The target is thioredoxin from Saganbacteria.

Target sequence: MGEKPETTESQPLAEYLNQGLPAIVKLGADWCPPCRQMKPILKELAKELKGKVIVLDLDIEKHRDLAEQYGISSIPTTLFYNSKGKLKKKVVGFIGKDQILNILKTP

Starting nanobody, numbered sequentially along the chain: QVQLVESGGGLVQAGGSLRLSCAASGSTFNIEMRGWYRQAPGKQRELVAAIFSDGSIYYADSVKGRFTLSRDNAKNTVYLQMNSLKPEDTAVYYCNVGVLWRYWGQGTQVTVSS

In silico complex, binder last:
Amino acid sequence: MGEKPETTESQPLAEYLNQGLPAIVKLGADWCPPCRQMKPILKELAKELKGKVIVLDLDIEKHRDLAEQYGISSIPTTLFYNSKGKLKKKVVGFIGKDQILNILKTP
Amino acid sequence: QVQLVESGGGLVQAGGSLRLSCAASGSTFNIEMRGWYRQAPGKQRELVAAIFSDGSIYYADSVKGRFTLSRDNAKNTVYLQMNSLKPEDTAVYYCNVGVLWRYWGQGTQVTVSS
Repeated sequence: MGEKPETTESQPLAEYLNQGLPAIVKLGADWCPPCRQMKPILKELAKELKGKVIVLDLDIEKHRDLAEQYGISSIPTTLFYNSKGKLKKKVVGFIGKDQILNILKTP
Repeated sequence: QVQLVESGGGLVQAGGSLRLSCAASGSTFNIEMRGWYRQAPGKQRELVAAIFSDGSIYYADSVKGRFTLSRDNAKNTVYLQMNSLKPEDTAVYYCNVGVLWRYWGQGTQVTVSS
């Protein structure tokens, strides 16, 4: 399940969100410098949190509906979902590993 | 609601320079990211340059080294300095808030003659 944090290639986001786990979903683009800075952080977290938290790194151009749903105009933007698939928090801009872990600890 | 106004376009000879301005006005909106796009006749709109909240900047390969993006937060304005202009830079240039695909202004025409 959380073994590969990069993209939602053939699986809809909803299938990831209905697995009873919290999720981190970052919207970005490969041309975006702060998005590229986050990429290794998210890969590390996906490995560390395997089986505990779903980590997805999505291309915003391929997920315009998600961006519209949450009023996302800027990248990177990171969405935090609780274990019931409900959005808990939206953070705009670069966010580091410690900040992500702190948000995950908040109920 | 934020209003974006582009200005500074015109007709220049190849090798010339222009400075485009993108002034933002309106109440209460904090813009985290701004980008310049351009659309040439018969082509799709393309991203030229973007500045992010952390101050980092993206440039399309076709303009690297010739175009410089800067921001004046006090005036809520983003500038695109265009040097060494080529006929292929001819386009309407638009300012937008990064990846917003539906809030486009009138744009400013840049025409580079050979």

All structures and binding outcomes here are computational predictions, not assay measurements.

What happens in the first trial, with valine in place of the nanobody's Asp54 and methionine in place of Tyr58?

Result: The variant ranks much lower than the starting parent sequence and has no reliable pose. In the parent, these CDR2 residues lie against the target's Pro34 and Trp31, respectively. Losing a polar group or an aromatic ring could be responsible.

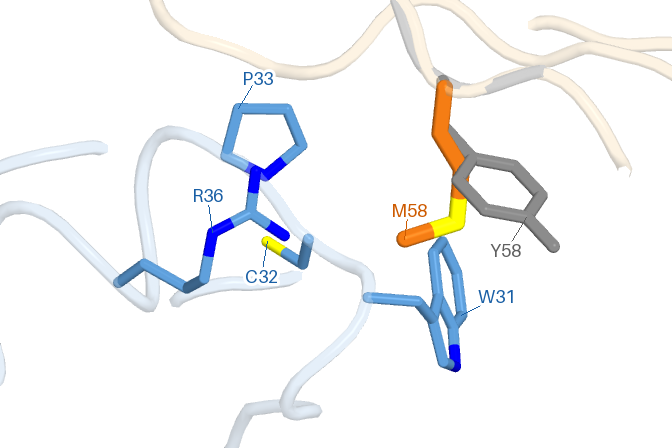
Methionine in place of Tyr58, overlaid on the parent pose near Trp31 and Pro33, with the old side chain gray, the new one orange and target residues blue. These views use one predicted model apiece and draw its polar contacts as dashes; the text goes by what most predictions agree on, which may be fewer bonds.

How does asparagine in place of Asp54 fare, with serine in place of Trp101?

Result: The modelled interaction gets stronger, and this becomes the parent sequence. Where Asp54 rests on the target's Pro34, Asn54 hydrogen-bonds to its Gln37. An amide can both donate and accept hydrogen bonds, which may suit that partner. Position 101 in CDR3 makes no lasting contact either way, though its edit could still contribute.

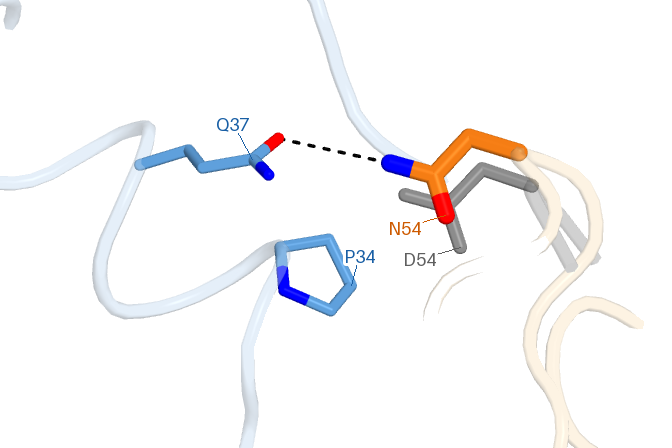
Asparagine in place of Asp54, beside target Pro34 and Gln37.

What about leucine in place of Phe52, glutamate in place of Asn54 and methionine in place of Leu100?

Result: This is a far poorer predicted binder, with no dependable pose. The parent's Phe52, in CDR2, covers the target's Trp31, Cys32, Pro33 and Pro34, a patch that leucine may fill less well. The edits also alter Asn54's partnership with target Gln37 and the CDR3 residue touching target Ile60 and Arg64.

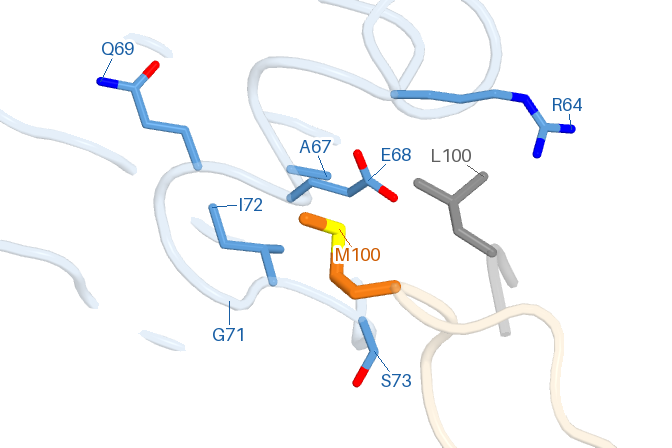
Methionine in place of Leu100, overlaid on the parent pose near target Arg64, Ala67 and Glu68.

What follows from valine in place of Phe52, glutamine in place of Tyr58 and histidine in place of Arg102?

Result: The design ranks far worse and cannot be placed with confidence. It gives up both rings lying on the target's Trp31, along with the CDR3 arginine that forms a salt bridge with target Glu68. Any of these losses could matter.

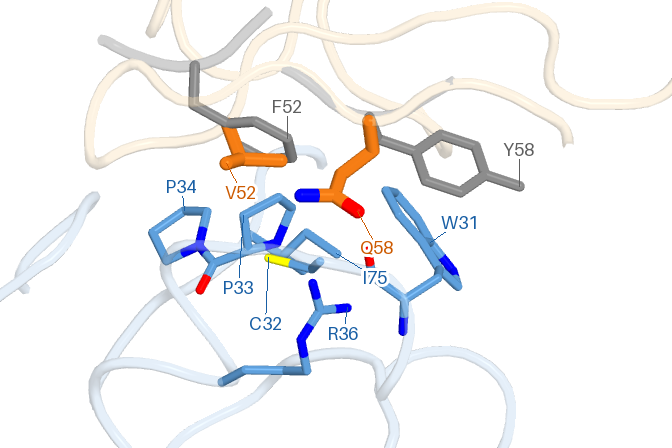
Valine in place of Phe52 and glutamine in place of Tyr58, overlaid on the parent pose near target Trp31, Pro33 and Pro34.

How does the nanobody respond to proline in place of Ile57 and glycine in place of Val97?

Result: Its ranking falls sharply, and the pose is uncertain. Ile57 in CDR2 only grazes the target's Pro33, as Val97 in CDR3 does its Ser73, so contacts explain little. Proline restricts a backbone and glycine loosens it, so the loops may lose their shape.

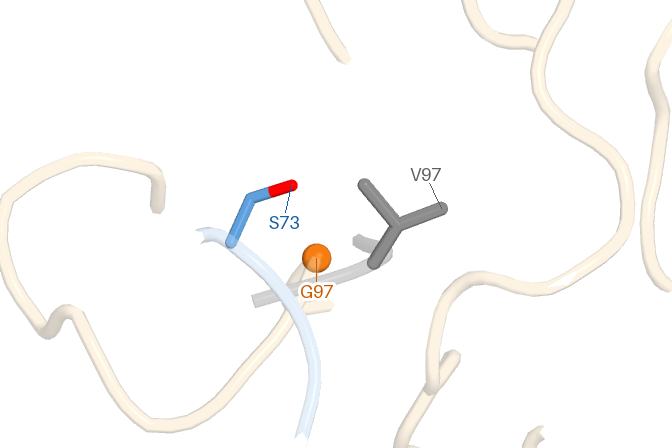
Glycine in place of Val97, near target Ser73.

What comes of alanine in place of Ser56, phenylalanine in place of Tyr58 and alanine in place of Gly98?

Result: The ranking is essentially unchanged, and the parent sequence stays. In CDR2, Ala56 keeps serine's contact with target Pro33, while Phe58 retains target Trp31 and adds Pro33, suggesting that neither hydroxyl is essential. In CDR3, Ala98 sits more fully against target Ser73, but Val99 loses target Ile60.

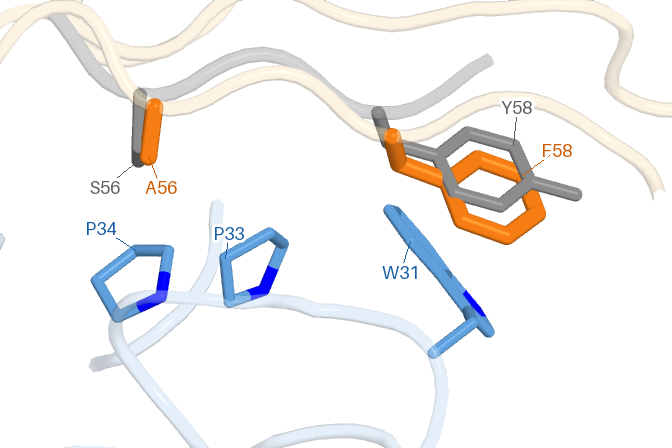
Alanine in place of Ser56 and phenylalanine in place of Tyr58, near target Trp31 and Pro33.

And valine in place of Ile31, glutamine in place of Ile57 and aspartate in place of Gly98?

Result: The edits are predicted to stabilize the complex, and all are carried forward. Asp98 rests against the target's Ser73, which glycine only brushes, and the nanobody's Glu32 and Val99 gain contact with target Ser74. A closer fit to this polar loop may help, although no edit is tested alone. Position 31 in CDR1 still lacks steady contact, and position 57 still skims target Pro33.

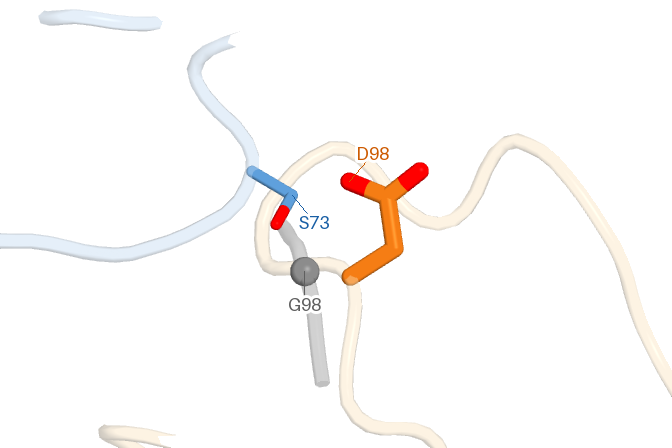
Aspartate in place of Gly98, beside target Ser73.

What is the effect of aspartate in place of Asn54 and glycine in place of Asp98?

Result: The variant ranks far lower, without a trustworthy pose. It removes the side chain against target Ser73 and puts a charge where Asn54 now lightly touches target Pro34 and Gln37. The starting nanobody has a pose with both of these residues, so their effect appears to depend on the surrounding sequence.

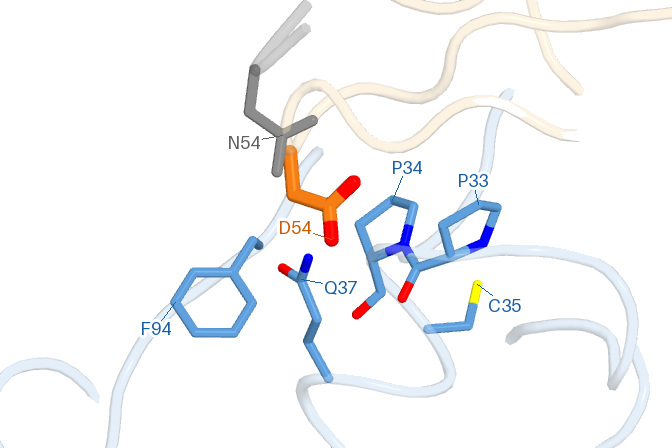
Aspartate in place of Asn54, overlaid on the parent pose near target Pro34 and Gln37.

Where do asparagine in place of Glu32 and glutamine in place of Asn54 lead?

Result: This is a better predicted binder and becomes the parent sequence. Glu32 in CDR1 lies against the target's Ser74, Val92 and Gly93. Asn32 keeps Ser74 and Val92 and adds hydrogen bonds to Ser74 and the backbone of target Ile75. The longer Gln54 rests on target Pro34 and hydrogen-bonds to Gln37. Together, these amides may outweigh the nanobody's Val99 losing target Trp31.

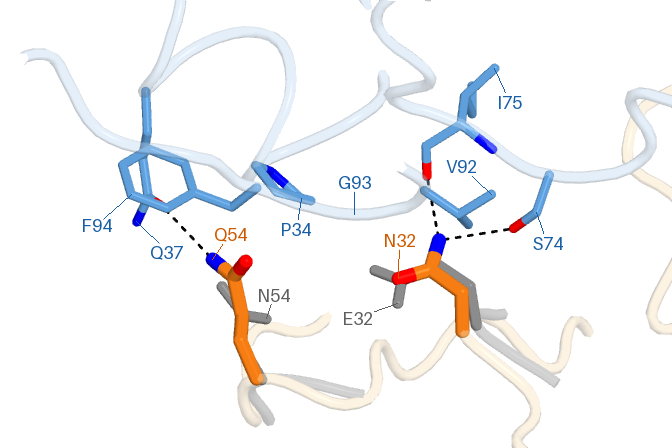
Asparagine in place of Glu32 and glutamine in place of Asn54, with target Pro34, Gln37, Ser74 and Ile75.

How do arginine in place of Ala50 and isoleucine in place of Val99 compare with the parent sequence?

Result: The modelled interaction gets much weaker. Arg50 in CDR2 presses against target Trp31, which alanine scarcely reaches. Ile99 keeps valine's backbone hydrogen bond to target Ser73 and picks up Trp31, but loses Ile60. The nanobody's Gln54 gains a hydrogen bond to the target's Phe94 backbone, yet Asn32 loses its hydrogen bonds and its contact with target Val92. The added bulk may shift the nanobody off those anchors.

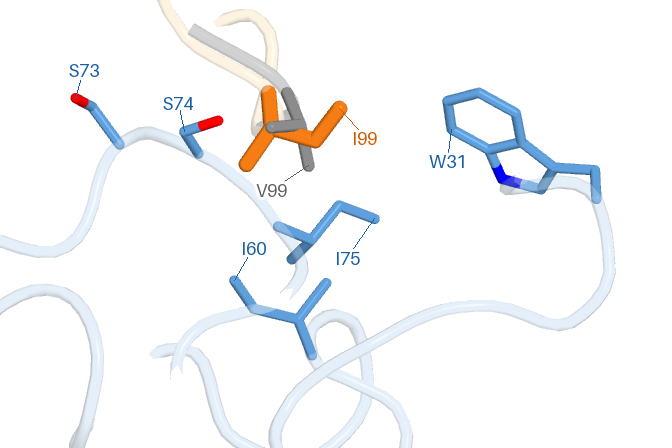
Isoleucine in place of Val99, among target Trp31, Ile60, Ser73, Ser74 and Ile75.

What if there is isoleucine in place of Phe52, threonine in place of Ser56 and tyrosine in place of Leu100?

Result: The design ranks much worse, and no convincing pose emerges. The ring over target Trp31 to Pro34 is gone, and a branched residue replaces the serine against target Pro33. Tyrosine may also fit poorly where Leu100 meets the target's Ile60, Glu61 and Arg64, with a backbone hydrogen bond to that arginine.

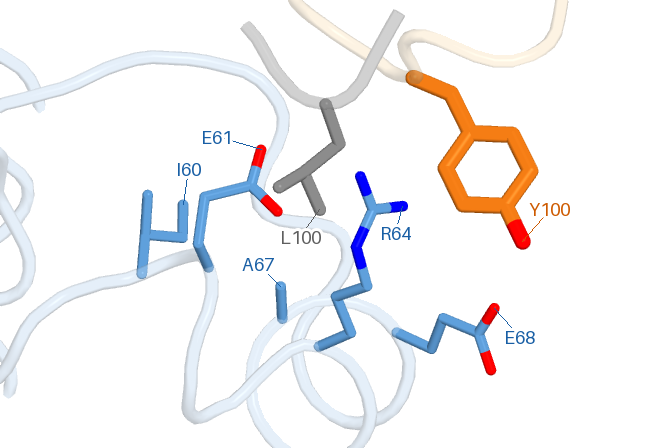
Tyrosine in place of Leu100, overlaid on the parent pose near target Ile60, Glu61 and Arg64.

What do threonine in place of Asn32 and serine in place of Asp98 bring?

Result: They are predicted to destabilize the complex greatly. Thr32 keeps the hydrogen bond to the target's Ile75 backbone but loses the one to Ser74. Ser98 gains a hydrogen bond to the target's Ser73 backbone, and Arg102 pairs with target Glu68, but Leu100 loses its backbone bond to target Arg64. With gains alongside losses, the contacts do not readily explain so large a drop.

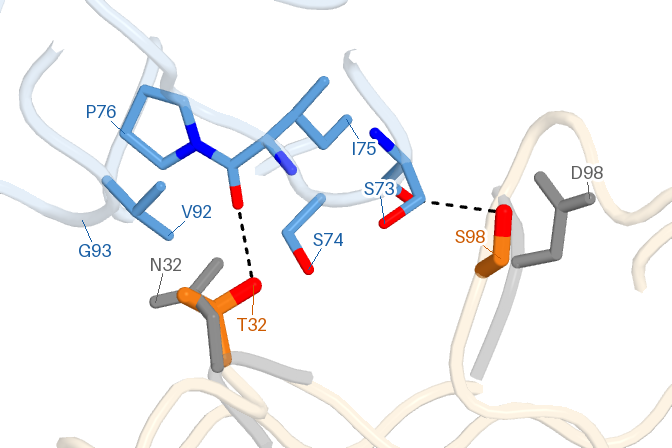
Threonine in place of Asn32 and serine in place of Asp98, near target Ser73, Ser74 and Ile75.

How about asparagine in place of Ala50, with tyrosine in place of Leu100?

Result: A much lower ranking follows, with no settled pose. Asparagine brings a larger, polar group to the edge of target Trp31, while tyrosine replaces the leucine against target Ile60, Glu61 and Arg64. Crowding at either site is plausible.

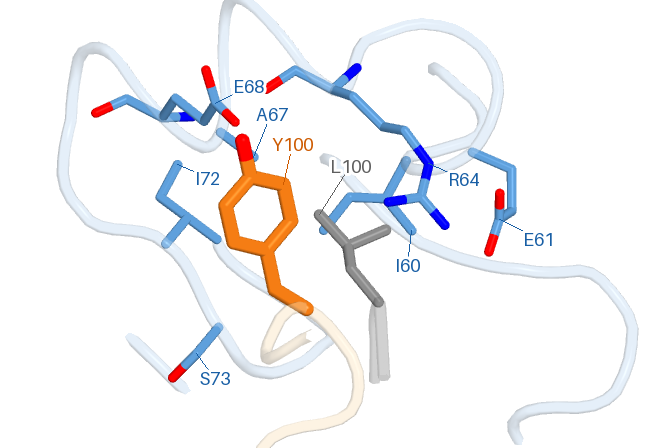
Tyrosine in place of Leu100, overlaid on the parent pose beside target Ile60, Arg64 and Glu68.

What happens with arginine in place of Asn32, phenylalanine in place of Tyr58 and phenylalanine in place of Leu100?

Result: Predicted binding is far weaker, and the pose is unresolved. Phe58 is tolerated in an earlier combination, so suspicion falls on the other edits. Arginine may be too long to reproduce Asn32's bonds to target Ser74 and Ile75, and a rigid ring may not suit leucine's site.

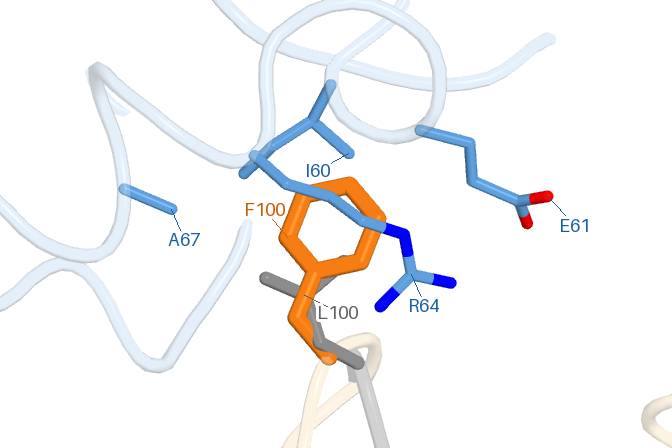
Phenylalanine in place of Leu100, near target Ile60, Glu61 and Arg64.

What results from isoleucine in place of Phe52, isoleucine in place of Leu100 and glycine in place of Arg102?

Result: The variant is a much poorer predicted binder and lacks a reliable pose. It removes the ring on the target's Trp31 patch, changes the branching beside target Ile60, and deletes the arginine side chain that now hydrogen-bonds to the target's Ile72 backbone. Their separate effects are unknown.

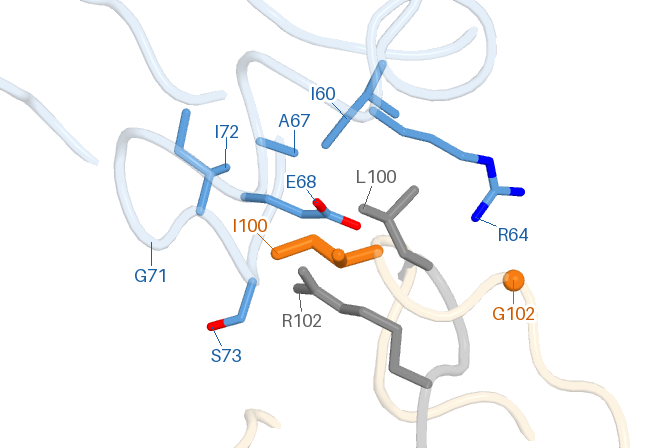
Isoleucine in place of Leu100 and glycine in place of Arg102, near target Ile60, Arg64 and Ile72.

How does lysine in place of Asn32 do alongside tryptophan in place of Leu100?

Result: The pair ranks far worse, leaving the pose in doubt. Lysine lacks the compact amide that engages target Ser74 and Ile75, and tryptophan is much bulkier than the leucine against target Arg64. Both may fit poorly.

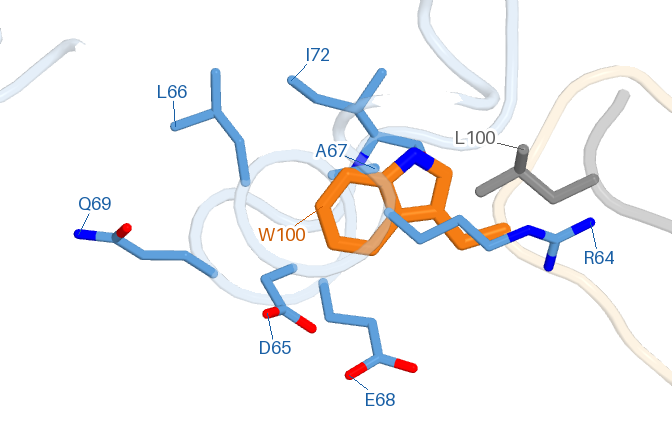
Tryptophan in place of Leu100, overlaid on the parent pose near target Arg64, Ala67 and Glu68.

What about glutamate in place of Asp98, aspartate in place of Leu100 and isoleucine in place of Arg102?

Result: The modelled interaction weakens greatly, with no credible pose. The side chain at target Ser73 lengthens, and the one bonding to target Ile72 becomes nonpolar. CDR3 also grows more negative near the target's Glu61 and Glu68, which may cause repulsion.

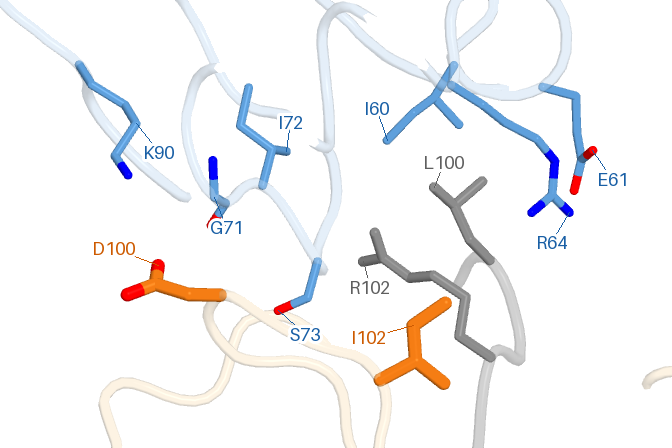
Aspartate in place of Leu100 and isoleucine in place of Arg102, overlaid on the parent pose near target Glu61, Arg64 and Ile72.

The best design overall comes from the ninth trial and carries Val31, Asn32, Gln54, Gln57, Asp98 and Ser101. It ranks far higher than the start, and its predicted interface is moderately confident.

Its sequence: QVQLVESGGGLVQAGGSLRLSCAASGSTFNVNMRGWYRQAPGKQRELVAAIFSQGSQYYADSVKGRFTLSRDNAKNTVYLQMNSLKPEDTAVYYCNVDVLSRYWGQGTQVTVSS

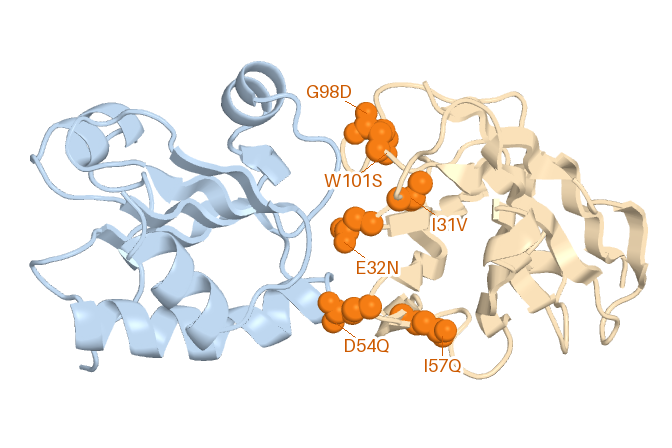
The whole final complex, with the target pale blue, the nanobody pale orange and side chains differing from the start as orange spheres.

Against this target, the predictions favor aromatic rings at nanobody positions 52 and 58 over the target's Trp31 and Pro33, supported by framework Leu47 and small residues at 50 and 56. They favor neutral amides on either side: Asn32 for target Ser74 and the Ile75 backbone, and Gln54 for target Pro34 and Gln37. In CDR3, they favor Asp98 and Val99 along the target's Ser73 loop, Leu100 against its Ile60 and Arg64, and Arg102 reaching its Ile72 backbone.

They disfavor combinations that remove those rings, enlarge position 50, put long positive side chains at 32 or replace Leu100. Because every trial combines edits, these preferences remain inferences about individual positions.